A glutamate stood out from a helix on this target, a putative phosphoglycerate mutase from Bacillales, and the starting nanobody curled its CDR2 loop around that acidic side chain. All structures and outcomes here were computed, so each change in binding is a prediction rather than a measurement.

The target sequence: MRIGLIRHGRTEWNALGKIQGQTDTPLNEEGVRQAHALANRLLAEGQQWDGVVSSDLMRASETARIIASTLGIPQLPSDARLRERYFGVIEGTTEAERLAKWGANWRSADCGQESDLELRTRALSFVEDAMERYPGQNLLAVTHGSLLAQLLKGLCEELEDKPIGNMAFSIFERDDNRWRPLLHNCTLHLDQIQAESSKL

The starting nanobody: QVQLVETGGGLVQPGGSLRLSCTASGFISDFRDVTWYRQAPGKQRELVAVIFLKSGITNYTDSVRGRFTISRDNTKNMVYLQMNSLKPEDTAVYYCNVLGEDSWGQGTQVTVSS

In silico complex, binder last:
């Protein structure tokens, strides 16, 4: 079994530096182009993918719809365990607003946000169920930045903890009793968008 | 409903060790997961450790990582929480459960005297 892990395409709140959490924001026009860029890469590479699952938040489900449609594979039922970290009262704020309200230590303030273990645990419970529901299948999963960072740590502690960009693509393969990384945090498909634009 | 029973709590000095046990009315090997939570006086219940029984993946809250080990013994139908290098901050009632289950057992009291 292989699982391909994808952070959704860009949103206006990404562009504005606003924390989204579980606030249901849509893809922007760039985000749609980014989703098509990954979908076209996956089509050209010709690896067999059997379905696409996502968070039920629209930025993830729309990214999954574009990928599933382009590859001609099923969009599977969404799973709320793939939702972004709940950030509580800081959702919708910029860093300037957070600094003004909570100061430099705003990350340590009790804002009602999910812990790392809570986030990682629900993400791993999704993977555990996917192994049972879809034995021997290759799945794509569209999710969010903070959840994906925690899921990567849960699957492979040895991976370097780097920022995860929009449409970053990772692949894991189940090998006996472990998940083996085949690809980590790849955005090469976005370079093609820049190359295509520069030809004009 | 899943029914889980916790045992193995007690009074221990700082730096000491305890092993908590979790048993079920059915076979633990059939579960997706077994979790350990704790609740200190005046605090909300918090997730401490999880074991996923199909994958074998374990995860821990940062405050216990390297000190606590969750494991299973299918021959005894048990899940254990081995707690080493105990600190006063680890004083709580400890519960085992499965993810998403709203029913809780009696728990087992762990007291680390300081």
């Amino acid at each position: 079994m292989r699982i391909g892990l994808i952070r959704h395409g860009r949103t206006e709140w990404n562009a504005l530096g606003k924390i989204q959490g579980q606030t249901d924001t849509p893809l922007n026009e760039e985000g749609v182009r980014q989703a098509h860029a990954l979908a076209n890469r996956l089509l050209a590479e010709g690896q067999q993918w059997d379905g696409v699952v996502s968070s039920d938040l629209m930025r993830a489900s729309e990214t999954a719809r574009i990928i599933a449609s382009t590859l001609g594979i099923p969009q599977l039922p969404s799973d709320a365990r793939l939702r972004e970290r709940y950030f509580g009262v800081i959702e919708g704020t910029t860093e300037a607003e957070r600094l003004a309200k909570w100061g430099a230590n705003w990350r340590s303030a009790d804002c009602g946000q999910e812990s790392d273990l809570e986030l990682r645990t629900r993400a791993l419970s999704f993977v555990e169920d996917a192994m049972e529901r879809y034995p021997g299948q290759n799945l794509l999963a569209v999710t969010h930045g903070s959840l994906l960072a925690q899921l990567l740590k849960g699957l492979c502690e040895e991976l370097e903890d780097k920022p995860i960009g929009n449409m970053a693509f990772s692949i894991f393969e189940r090998d006996d009793n472990r998940w083996r990384p085949l690809l980590h945090n790849c955005t090469l498909h976005l370079d093609q968008i820049q190359a295509e634009s520069s030809k004009l | 409903q899943v029914q889980l029973v916790e045992t193995g709590g007690g009074l221990v000095q700082p730096g000491g060790s305890l092993r908590l046990s979790c048993t079920a009315s059915g076979f633990i090997s059939d579960f997706r997961d077994v979790t350990w939570y704790r609740q200190a006086p005046g605090k909300q219940r918090e997730l401490v450790a999880v074991i996923f029984l199909k994958s074998g993946i374990t995860n821990y809250t940062d405050s216990v990582r390297g000190r606590f080990t969750i494991s299973r013994d299918n021959t005894k139908n048990m899940v254990y929480l081995q707690m080493n290098s105990l600190k006063p901050e680890d004083t709580a009632v400890y519960y085992c459960n499965v993810l998403g289950e709203d029913s809780w057992g009696q728990g087992t009291q762990v007291t680390v005297s300081s």

Numbering runs sequentially along each chain, not by an antibody scheme. The glutamate was the target's E128, hydrogen-bonded to binder residues K54 and S55. Along the same helix, binder residues L47, V50, F52 and I57 covered a strip formed by the target's L117, T121, L124 and S125. Every replacement below was in the binder.

We began with N59Q in CDR2, where asparagine lay against the target's R120 and hydrogen-bonded to it. Predicted binding improved, and this mutant became the current lead. Glutamine kept both interactions and also touched target L124, so its extra methylene may have let the amide sit more comfortably.

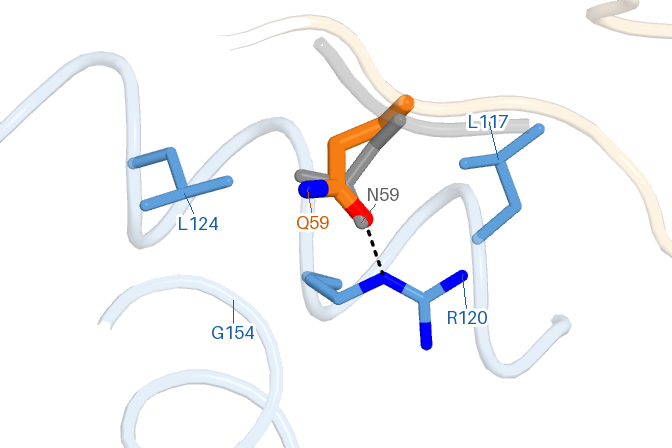
N59Q beside target R120 and L124, with the old side chain gray, the new one orange and target residues blue. Throughout, dashed lines are the polar contacts of just the one model drawn; the discussion ignores those that don't recur across predictions.

Q59Y exchanged that amide, with its contacts to target R120 and L124, for an aromatic ring. The mutant ranked far worse, and the model could not place it reliably. Tyrosine was probably too bulky and rigid for the space.

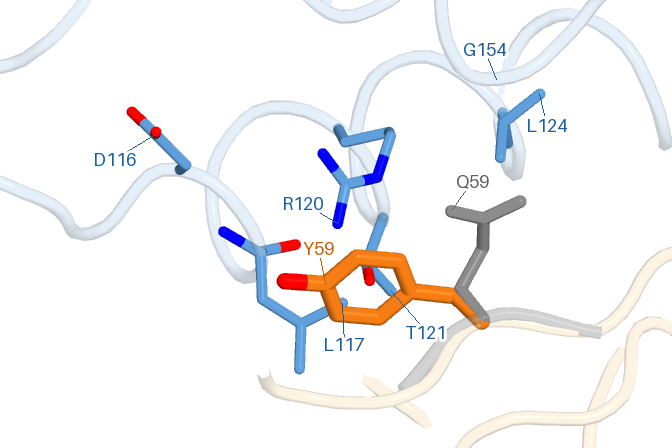
Q59Y laid onto the earlier pose, near target R120 and L124.

K54V came together with Q59N. The lysine had rested on target E128 and E132, with a backbone hydrogen bond to E128, while the glutamine met R120 and L124. Predicted binding was greatly reduced. Both new residues kept those contacts, but binder V50 and F52 lost touch with target T121. Undoing the earlier gain probably contributed, though valine's share could not be separated.

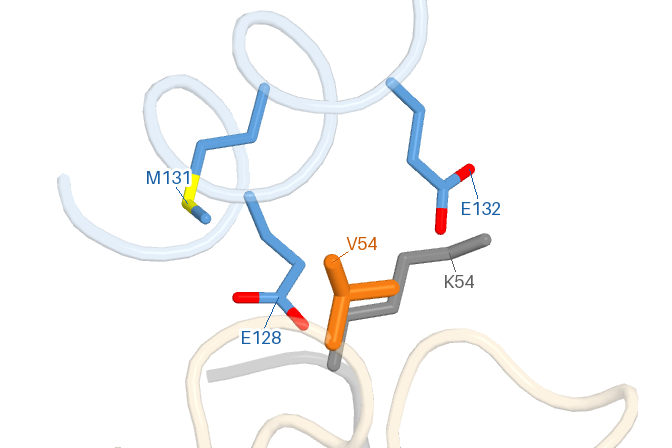
K54V with target E128, M131 and E132.

Another mutant paired F52Y with L99G. The phenylalanine, in CDR2, lay across target T121, L124, S125 and E128, and the CDR3 leucine leaned on T121. By the model, this pair was much less likely to bind. Tyrosine traded packing on T121 for a hydrogen bond to its backbone, glycine made no lasting contact, and binder V50 also left T121. Losing the nonpolar cover over that threonine may have outweighed the new bond.

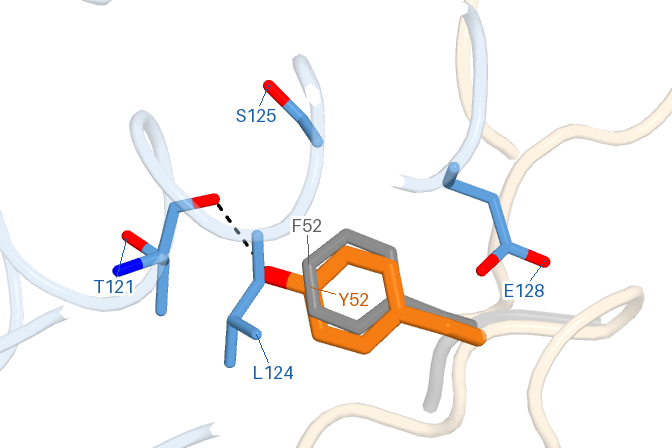
F52Y with target T121, L124, S125 and E128.

In CDR1, R32L removed an arginine that touched target S125 and E128 and formed a salt bridge with D129, while lying near the positive R81. Predicted binding was essentially unchanged, and the current lead stayed. Leucine still rested on E128 and D129; perhaps losing an attraction and a repulsion together evened out.

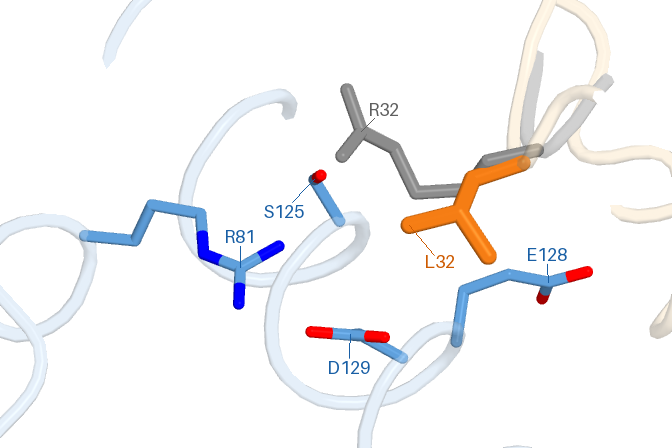
R32L among target R81, S125, E128 and D129.

S55E altered a serine that touched target M131 and hydrogen-bonded to E128 through both backbone and side chain. This was expected to reduce affinity sharply, and no dependable pose emerged. A larger, negative side chain would probably repel the very carboxylate that the hydroxyl had held.

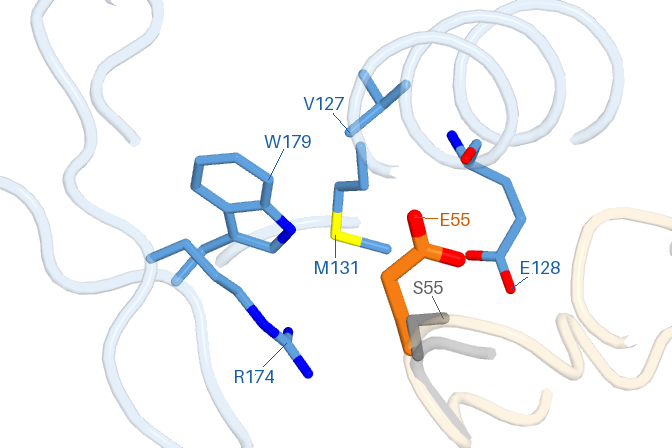
S55E laid onto the earlier pose, near target E128, M131 and R174.

With F52H, the ring spanning target T121, L124, S125 and E128 became an imidazole. The ranking fell steeply, and the binder's placement became uncertain. Histidine, though aromatic, is smaller and more polar, and likely covered this strip poorly.

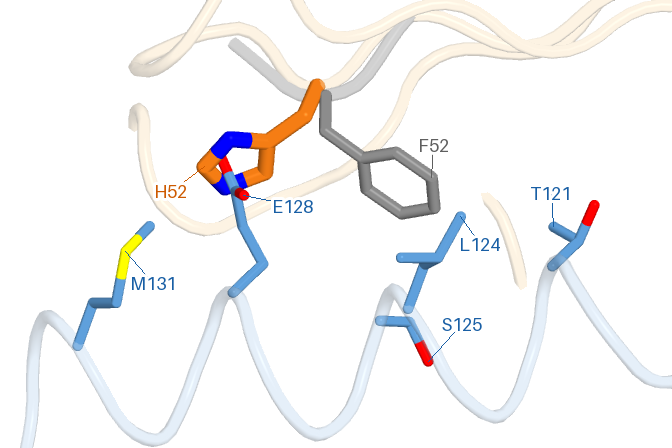
F52H laid onto the earlier pose, over target T121, L124, S125 and E128.

L53V shortened a CDR2 residue whose backbone hydrogen-bonded to target E128. Predicted binding improved, and the current lead now carried V53 alongside Q59. Valine had no persistent target contact, and binder R32 lost its E128 contact and D129 salt bridge, along with its unfavorable closeness to R81. These contacts did not readily explain the gain.

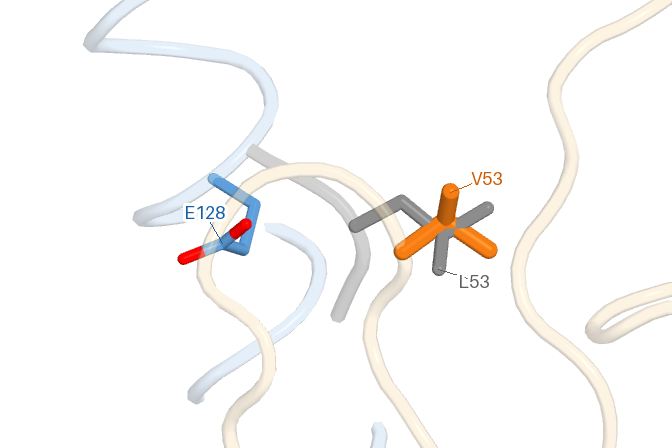
L53V beside target E128.

F52V and L99H then replaced the ring on the helix and the leucine against target T121. The model judged this mutant far less likely to bind and gave it no trustworthy pose. Less bulk at one position or more polarity at the other could have been responsible.

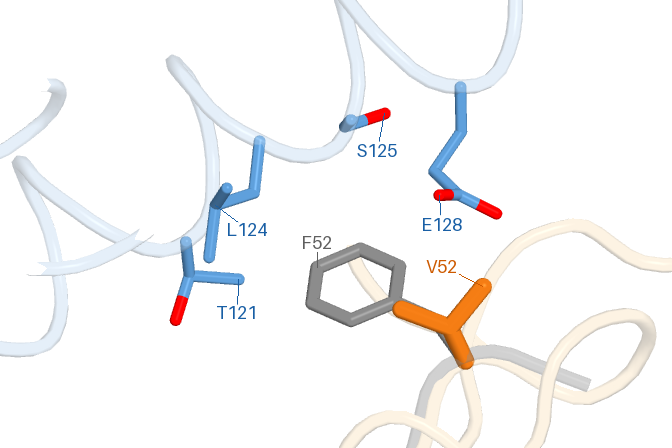
F52V laid onto the earlier pose, with target T121, L124, S125 and E128.

F52V was also tried alone, on the ring's same stretch from target T121 to E128. It too ranked far worse, without a settled pose. This replacement was therefore sufficient for a large drop, presumably because valine could not span the surface.

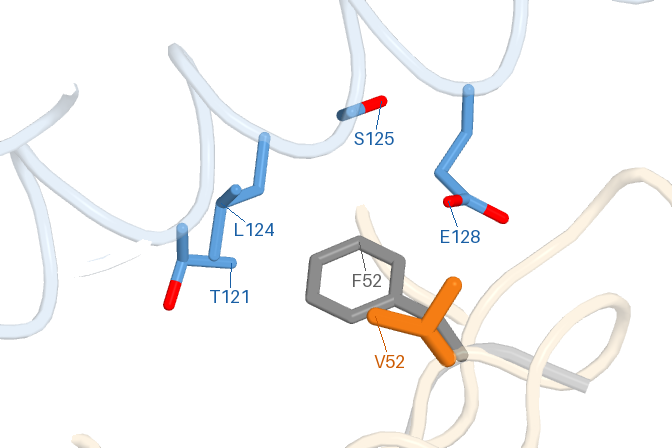
F52V alone, laid onto the earlier pose by target T121, L124, S125 and E128.

F52L offered that stretch of helix a longer aliphatic side chain. Predicted binding was strongly reduced. Leucine retained target L124 and E128 but missed T121 and S125, and binder S55 lost its backbone bond to E128. New contacts from binder Q44 to target D110, and binder V50 to target L117, suggested a shifted fit. Hydrophobicity without the broad, flat ring seemed insufficient.

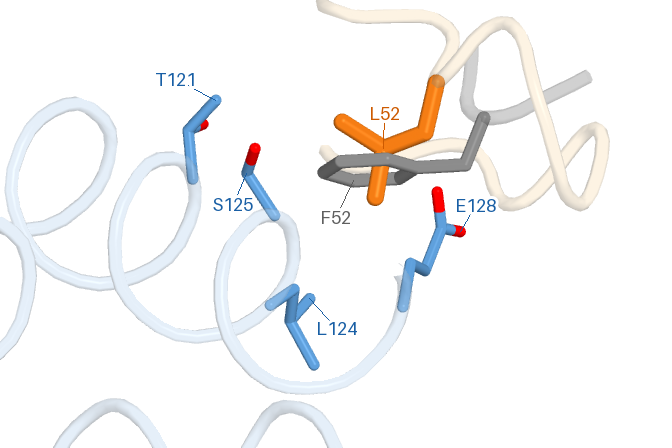
F52L with target T121, L124, S125 and E128.

V50L with F52I changed neighboring side chains that both pressed on target T121, the ring extending onward to E128. The combination was expected to reduce affinity greatly, and its pose was unresolved. Losing the ring was a plausible cause, so V50L itself could not be judged.

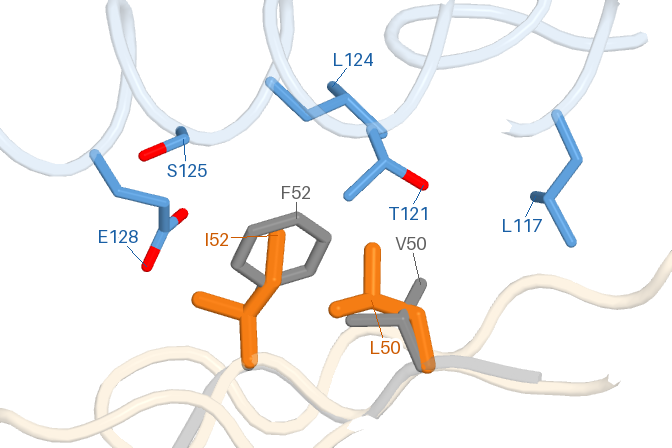
F52I and V50L laid onto the earlier pose, near target L117, T121, L124 and E128.

K54L was combined with L99I. In the current lead, the lysine formed a salt bridge with target E132 and the leucine lay on T121. This mutant ranked better, and both replacements were carried forward. L54 rested on E128 and E132 with its backbone bonded to E128, while I99 only grazed T121 and S125. Binder R32 took over the E132 salt bridge, V53 gained a backbone bond to E128, and S55 reached target M131. The loop may have settled more snugly, although neither replacement could be credited alone.

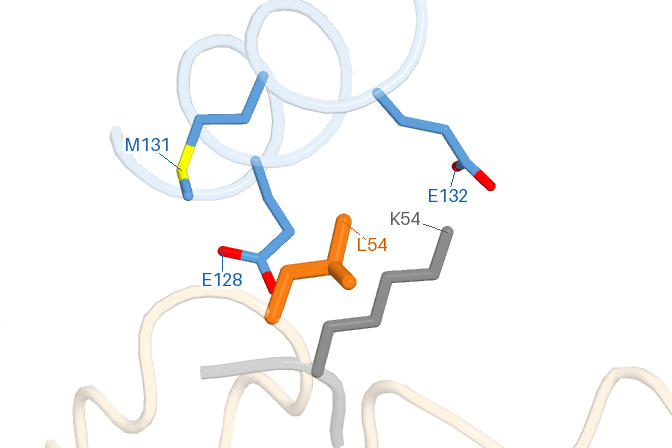
K54L with target E128, M131 and E132.

T35H enlarged a CDR1 threonine that just brushed target T121. Predicted binding was reduced. Histidine made fuller contact with T121, but perhaps at the cost of crowding a polar ring into a largely nonpolar patch.

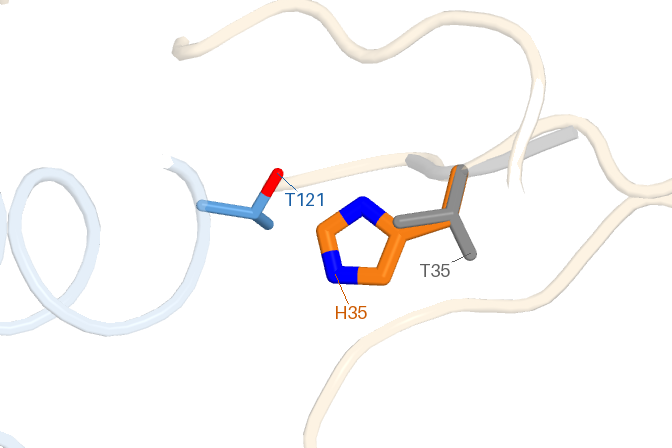
T35H beside target T121.

L54I moved the branch point of the leucine lying on target E128 and E132. The ranking held about level, so leucine stayed. Isoleucine kept those contacts and the backbone bond, and touched target M131 as binder S55 let go of it, apparently an even exchange.

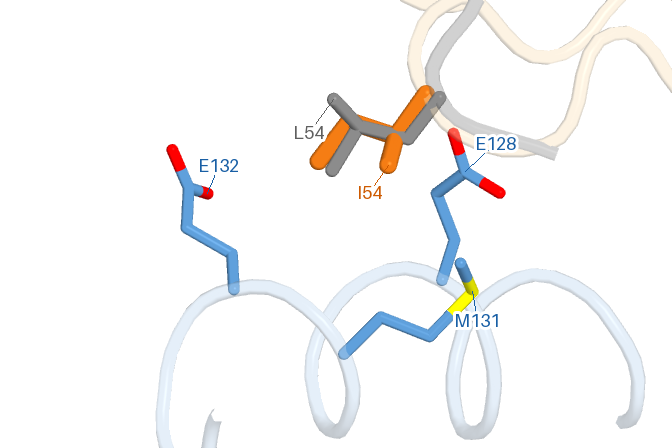
L54I with target E128, M131 and E132.

F52V with I57R replaced the ring over the helix and an isoleucine resting on target L124. By the model, binding became far less likely, with no credible pose. F52V had already caused such a drop by itself, leaving arginine's effect unknown.

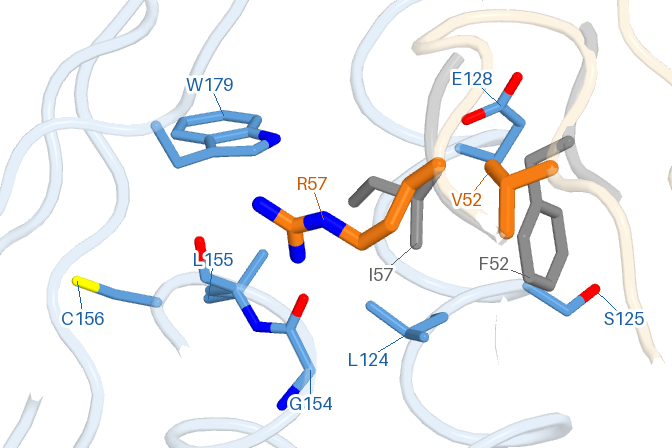
F52V and I57R laid onto the earlier pose, near target L124, S125, E128 and L155.

The best design overall carried L53V, K54L, N59Q and L99I. It ranked far better than the start, and its interface was predicted with confidence.

Its sequence: QVQLVETGGGLVQPGGSLRLSCTASGFISDFRDVTWYRQAPGKQRELVAVIFVLSGITQYTDSVRGRFTISRDNTKNMVYLQMNSLKPEDTAVYYCNVIGEDSWGQGTQVTVSS

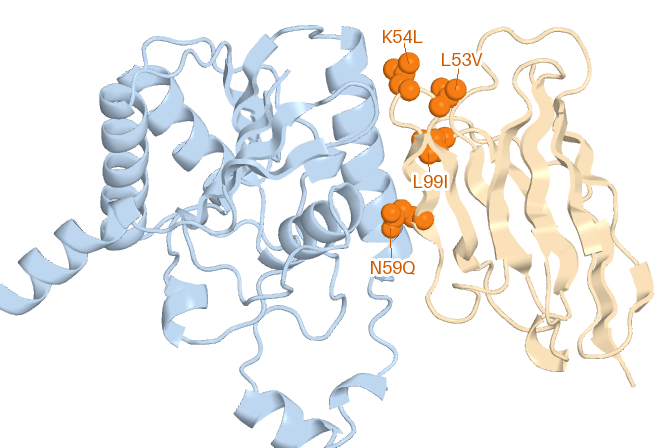
The whole final complex, with the target pale blue, the binder pale orange and side chains differing from the start as orange spheres.

So what did this target want? The predictions favored nonpolar cover along its helix from L117 to L124, supplied by binder L47, V50, I57 and above all F52; every mutant lacking that phenylalanine ranked far worse. They favored target E128 held by the backbone of binder residues 53 to 55 and by the small hydroxyl of S55, whose backbone also bonded to target R174. Valine was preferred to leucine at binder position 53, leucine and isoleucine served about equally at 54, and glutamine at 59 best suited target R120 and L124. Binder R32 and R65 formed salt bridges with target E132 and E157, although position 32 had tolerated leucine in an earlier lead. What the predictions advised against was an acid at binder position 55, a bulky ring at 59, histidine at 35, and anything that left target T121 uncovered.